Nanobody design against peptide chain release factor N(5)-glutamine methyltransferase

The target is peptide chain release factor N(5)-glutamine methyltransferase from Eubacteriales, possibly a single domain of it.

Target sequence: MPRPDTEPLVEEIIELTKDKKMLNIVDIGTGSGAISVSLAKYIDNCHVYSLDISEKALSIGKKNAISNKVNSKIDFIESNLFSGIKDKNIKLDLIVSNPPYIRKKDIDTLHTQVKDYEPYIALEGGEDGLDFYRSITKESVCYLKDGGILAFEVGHDQAKDVYDIMKDNGYSKIYTKKDLQGIDRVVIGYKL

Starting nanobody, numbered sequentially: QVQLVESGGGLVQAGGSLRLSCAASGFTFSLLMTWWYRQAPGKEREWVAAIEYDGAYTWYADSVKGRFTISRDNAKNTVYLQMNSLKPEDTAVYYCNVLTRSRSRGVEDYWGQGTQVTVSA

All structures and binding effects described here are computed, not measured.

Step 1 applies L99S and R101Y to CDR3 of the starting design, the initial reference. Leu99 rests against target Lys138, while Arg101 hydrogen-bonds to target Ser135 and forms a salt bridge with target Glu139. Our model estimates that the pair sharply diminishes binding. The variant has no reliable placement, perhaps because it gives up both nonpolar bulk and a positive charge.

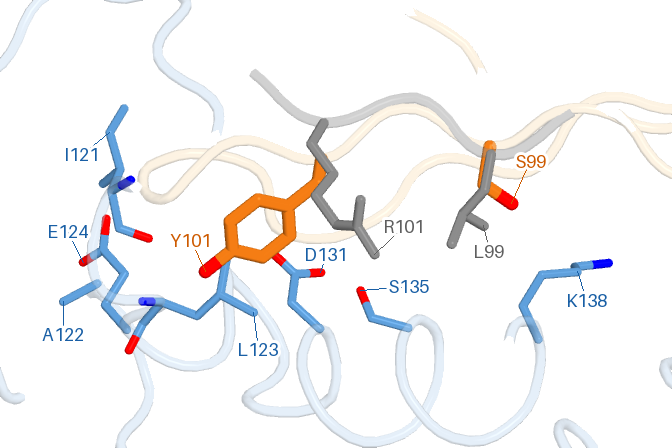
L99S and R101Y near target Asp131, Ser135 and Lys138, with old side chains gray, new ones orange and target residues blue. Here and below, any dashes link polar atoms that lie close in one sampled model; the description keeps to bonds found in a majority of the models.

Step 2 makes M33L in CDR1, where methionine only grazes target Cys142. The mutation is expected to weaken binding greatly. No dependable pose emerges, which so light a contact does not explain; branched leucine may fit poorly where flexible methionine sits.

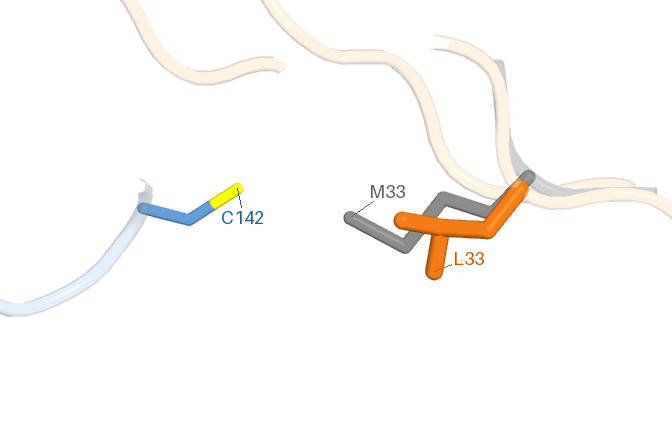
M33L beside target Cys142.

Step 3 combines L31E in CDR1 with V107L in CDR3. Leu31 has no lasting contact, while Val107 lies against target Asp131 and Arg134 and hydrogen-bonds to Asp131 through its backbone. In predicted binding, the pair is an improvement and becomes the reference. Glu31 makes no stable contact either. Leu107 keeps the Asp131 contacts and trades packing on Arg134 for a backbone hydrogen bond to it. Framework Tyr37 gains a bond to the backbone of target Asn169, and Arg101 lets go of target Ser135 and Glu139. The larger leucine may reseat the loop, though this step cannot separate the mutations.

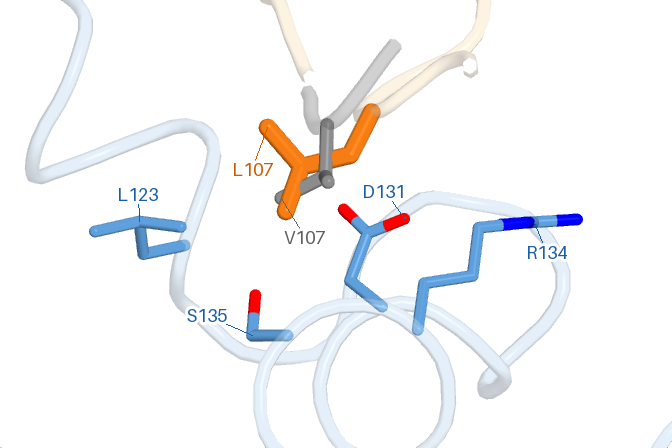
V107L near target Asp131, Arg134 and Ser135.

Step 4 pairs E52D in CDR2 with G106N in CDR3. Glu52 forms a salt bridge with target Lys86, and Gly106 just brushes target Asp131. Our model estimates that the pair boosts binding, so both are carried forward. Asp52 keeps the bridge, while Tyr37 loses its new bond. Asn106 hydrogen-bonds to the backbone of target Glu127 and Asp128, and also bonds to and rests on the Asp128 side chain. An amide suits this acidic loop and plausibly contributes, although Asp52 may too.

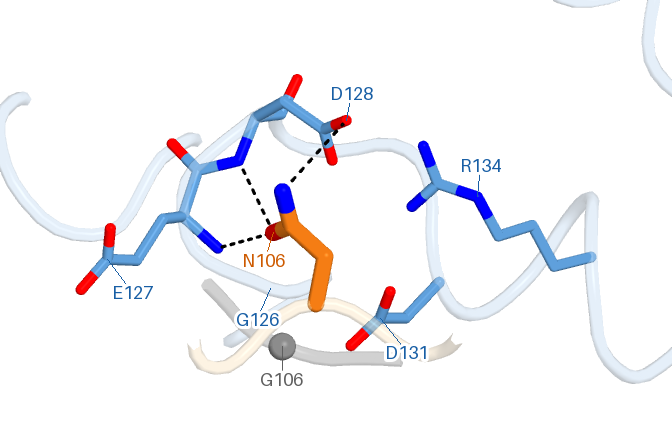
G106N near target Glu127, Asp128 and Asp131.

Step 5 introduces L99I and R101A. Leu99 now lies against target Arg134 and Lys138, and Arg101 forms a salt bridge with target Asp131. The mutations are expected to weaken binding severely. The model cannot place the variant with confidence. Alanine cannot pair with aspartate, and isoleucine's branching near the backbone may also disturb CDR3.

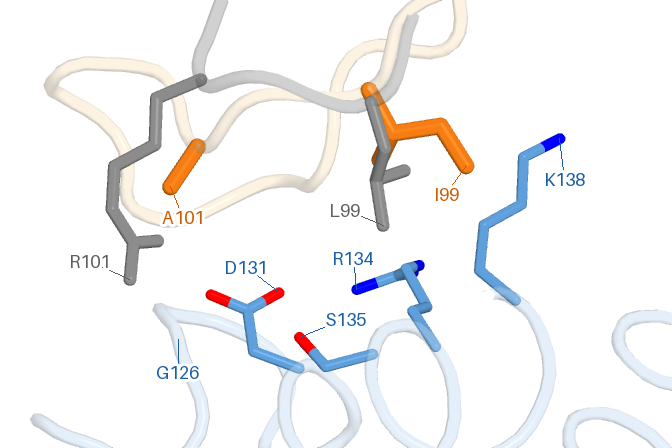
L99I and R101A near target Asp131, Arg134 and Lys138.

Step 6 makes N106G and L107P. Asn106 holds target Glu127 and Asp128, and Leu107 has packing and a backbone hydrogen bond at target Asp131. For predicted binding, this is a long way back from the reference. The pose is uncertain. Glycine lacks the amide and proline has no backbone NH to donate, so both attachments may fail.

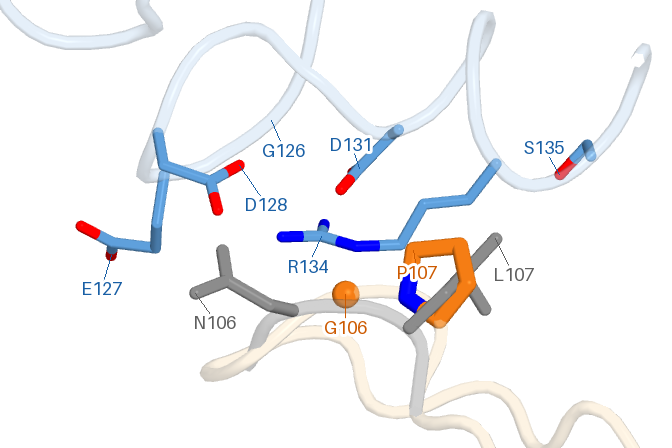
N106G and L107P near target Glu127, Asp128 and Asp131.

Step 7 combines W35M with L107H. In CDR1, Trp35 covers target Lys138 and Glu139 and hydrogen-bonds to the Lys138 backbone; Leu107 sits on target Asp131. Our model estimates that the pair strongly diminishes binding. No convincing complex forms. Losing the broad indole ring could be responsible, as could the more polar histidine.

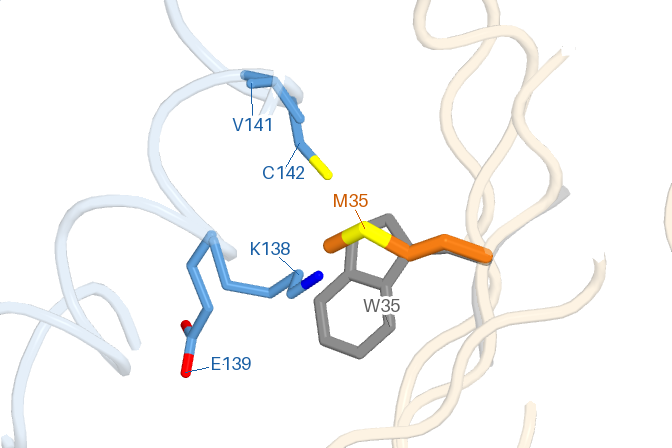
W35M near target Lys138, Glu139 and Cys142.

Step 8 makes N97E and N106G in CDR3. Asn97 hydrogen-bonds to target Lys138, and Asn106 to target Glu127 and Asp128. The pair is expected to weaken binding considerably. The placement is again unreliable. Glutamate could in principle pair with the lysine, but it may be too long, or losing Asn106 may outweigh any benefit.

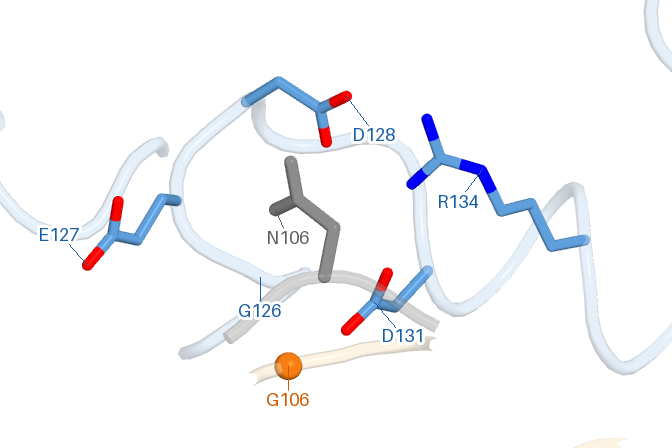
N106G near target Glu127 and Asp128.

Step 9 makes L32I at a CDR1 position with no persistent target contact. In predicted binding, it improves on the reference and replaces it. Ile32 also stays clear of the target, and Trp35 loses its hydrogen bond to the backbone of target Lys138. The contacts do not explain the gain, which may come from the shape of CDR1.

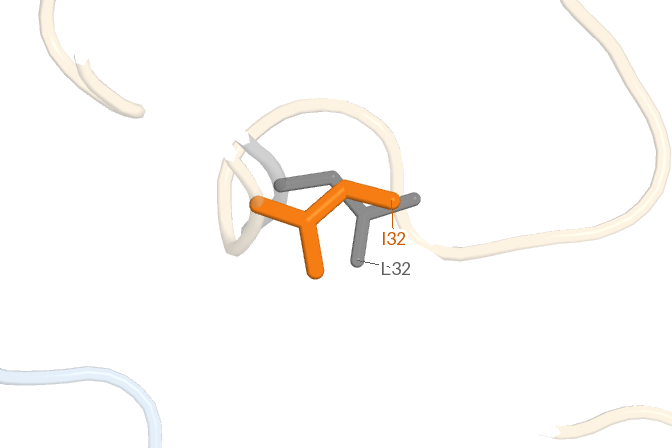
L32I, with no target residue close enough to draw.

Step 10 tries L107V, a return to the starting residue where leucine sits on target Asp131. Our model estimates that it diminishes binding. Valine keeps the Asp131 packing and backbone bond and also touches target Arg134, while Trp59 in CDR2 picks up target Lys86. These added contacts do not account for the decline, but the single mutation shows that leucine is favored here, perhaps for its reach or backbone preferences.

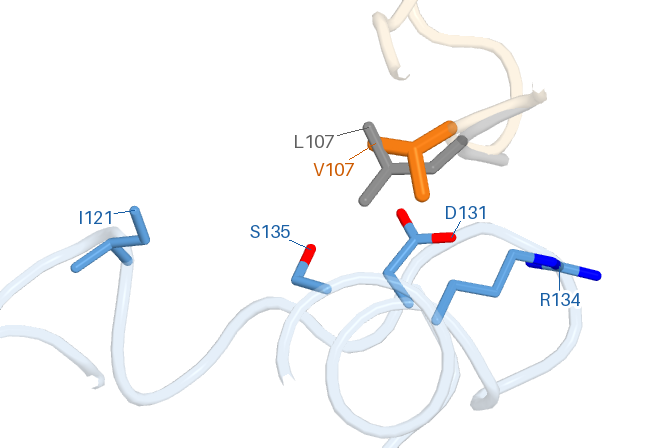
L107V near target Asp131 and Arg134.

Step 11 applies R105Y and N106L in CDR3. Arg105 leans on target Glu127, and Asn106 bonds to target Glu127 and Asp128. The pair is expected to weaken binding markedly. Tyr105 still meets Glu127, but Leu106 only skims target Asp128 and Arg134, and the Leu107 backbone bond moves from target Asp131 to Arg134. New contacts from framework Tyr37 to target Asn169 and Trp47 to target Lys191 do not compensate. The acidic loop probably prefers polar or positive partners.

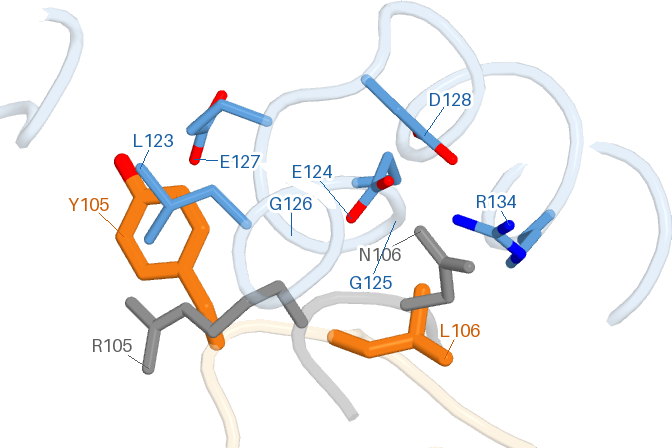
R105Y and N106L near target Glu127, Asp128 and Arg134.

Step 12 combines Y53I with R101I. Tyr53 in CDR2 lightly touches target Lys86, and Arg101 pairs with target Asp131. In predicted binding, the variant falls far behind the reference. It has no trustworthy pose. The lost salt bridge is a likely cause, though Ile53 may contribute.

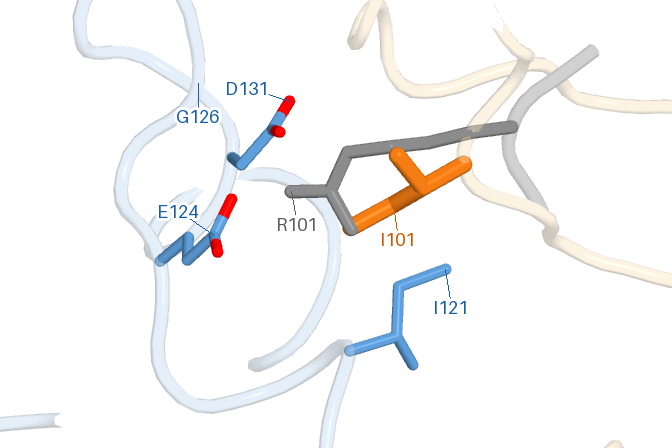
R101I near target Glu124 and Asp131.

Step 13 makes D52E and N106G, reversing step 4. Asp52 rests on and forms a salt bridge with target Lys86, and Asn106 grips target Glu127 and Asp128. Our model estimates that the reversal greatly diminishes binding. Glu52 keeps the bridge without the packing, and Gly106 only brushes target Glu127 and Asp131. Trp35 regains its bond to target Lys138 and Tyr37 engages target Asn169, but these apparently cannot replace the hold on the acidic loop.

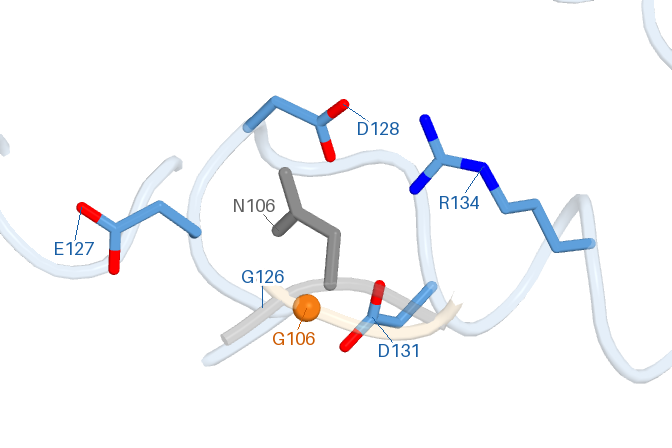
N106G near target Glu127, Asp128 and Asp131.

Step 14 introduces R101S and N106Y, replacing the side chains that bond to target Asp131 and Asp128, respectively. The pair is expected to weaken binding substantially. Ser101 has no stable partner, and Tyr106 lies on target Asp128 and Arg134 without hydrogen bonds. Trp59 gains contact with target Lys86, and the Leu107 backbone bonds to Arg134. Added packing seems a poor substitute for the lost polar interactions.

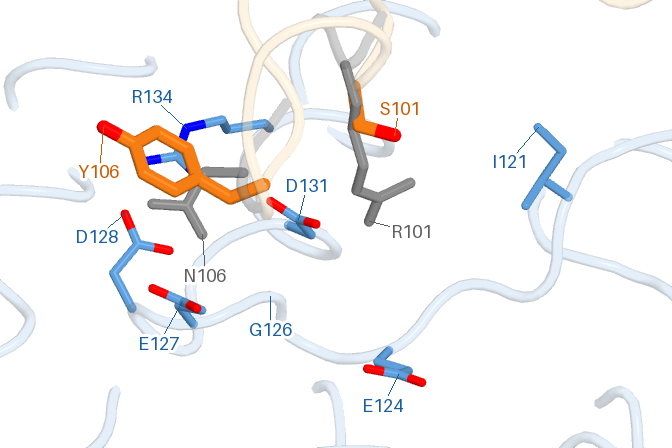
R101S and N106Y near target Asp128, Asp131 and Arg134.

Step 15 pairs Y53K with S104N. Tyr53 grazes target Lys86, while Ser104 in CDR3 has no lasting contact. In predicted binding, the pair is an advance and becomes the reference. Neither new residue holds on to the target, but Trp59 now rests on target Lys86. That contact also appears in variants that fare worse, so the gain has no clear structural explanation.

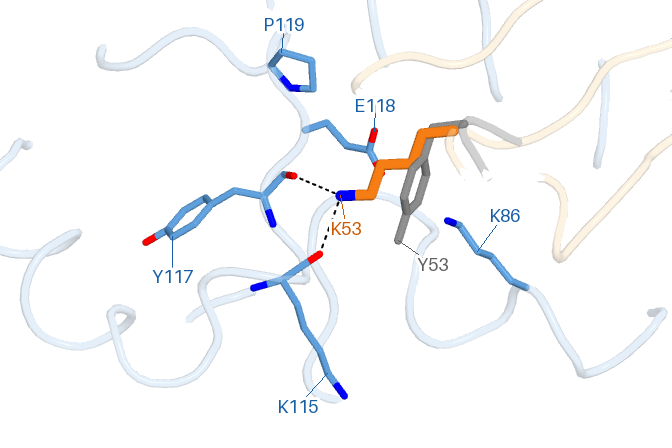
Y53K near target Lys86, Tyr117 and Glu118.

Step 16 makes R101L alone, replacing the arginine paired with target Asp131. Our model estimates that it sharply diminishes binding. Leu101 finds no steady partner, Asn106 loses its hydrogen bond to the side chain of target Asp128, and Trp35 leaves target Cys142. The salt bridge probably helps position the rest of the interface, consistent with every other replacement of Arg101.

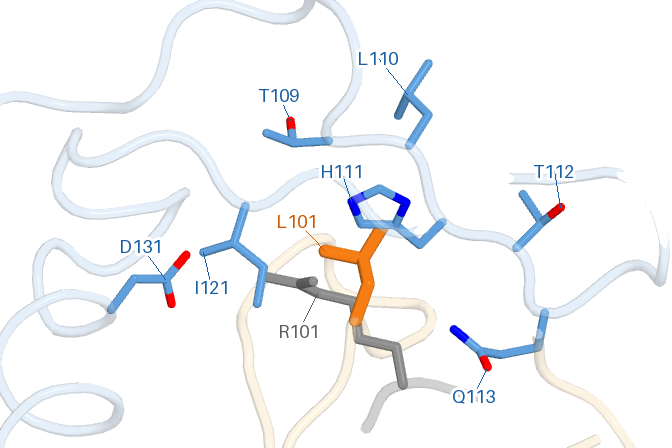
R101L near target Ile121 and Asp131.

The best design comes from step 15 and carries L31E, L32I, E52D, Y53K, S104N, G106N and V107L. It has a confidently modelled interface and is predicted to bind far better than the start.

Final sequence: QVQLVESGGGLVQAGGSLRLSCAASGFTFSEIMTWWYRQAPGKEREWVAAIDKDGAYTWYADSVKGRFTISRDNAKNTVYLQMNSLKPEDTAVYYCNVLTRSRNRNLEDYWGQGTQVTVSA

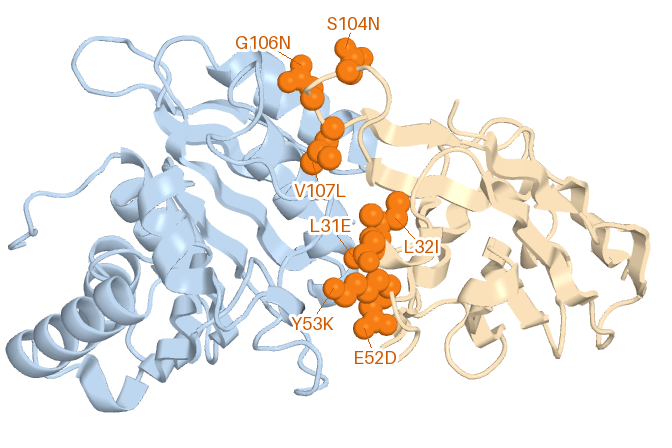
The final complex, with the target pale blue, the binder pale orange and side chains that differ from the start as orange spheres.

The predictions favor a CDR3 matched to the target's acidic patch: positive Arg101 for target Asp131, the amide of Asn106 for target Glu127 and Asp128, and leucine over valine at binder position 107, with its backbone free to hydrogen-bond. The preferences for Arg101 and Leu107 are tested singly, whereas Asn106 only changes alongside other residues.

Elsewhere, the favored design surrounds target Lys138 with polar Tyr37 and Asn97, acidic Asp109 and nonpolar Leu99. Binder Met33, Trp35, Trp47 and Trp59 supply bulk along the target helix from Lys138 to Tyr143, while acidic Asp52 and aromatic Tyr57 and Trp59 meet target Lys86. Most of these positions are not tested individually. The predictions argue against uncharged residues at binder position 101, leucine at 33 and, less directly, glycine or bulky hydrophobic residues at 106 and proline at 107. They also favor Ile32, so positions outside the direct contacts deserve attention.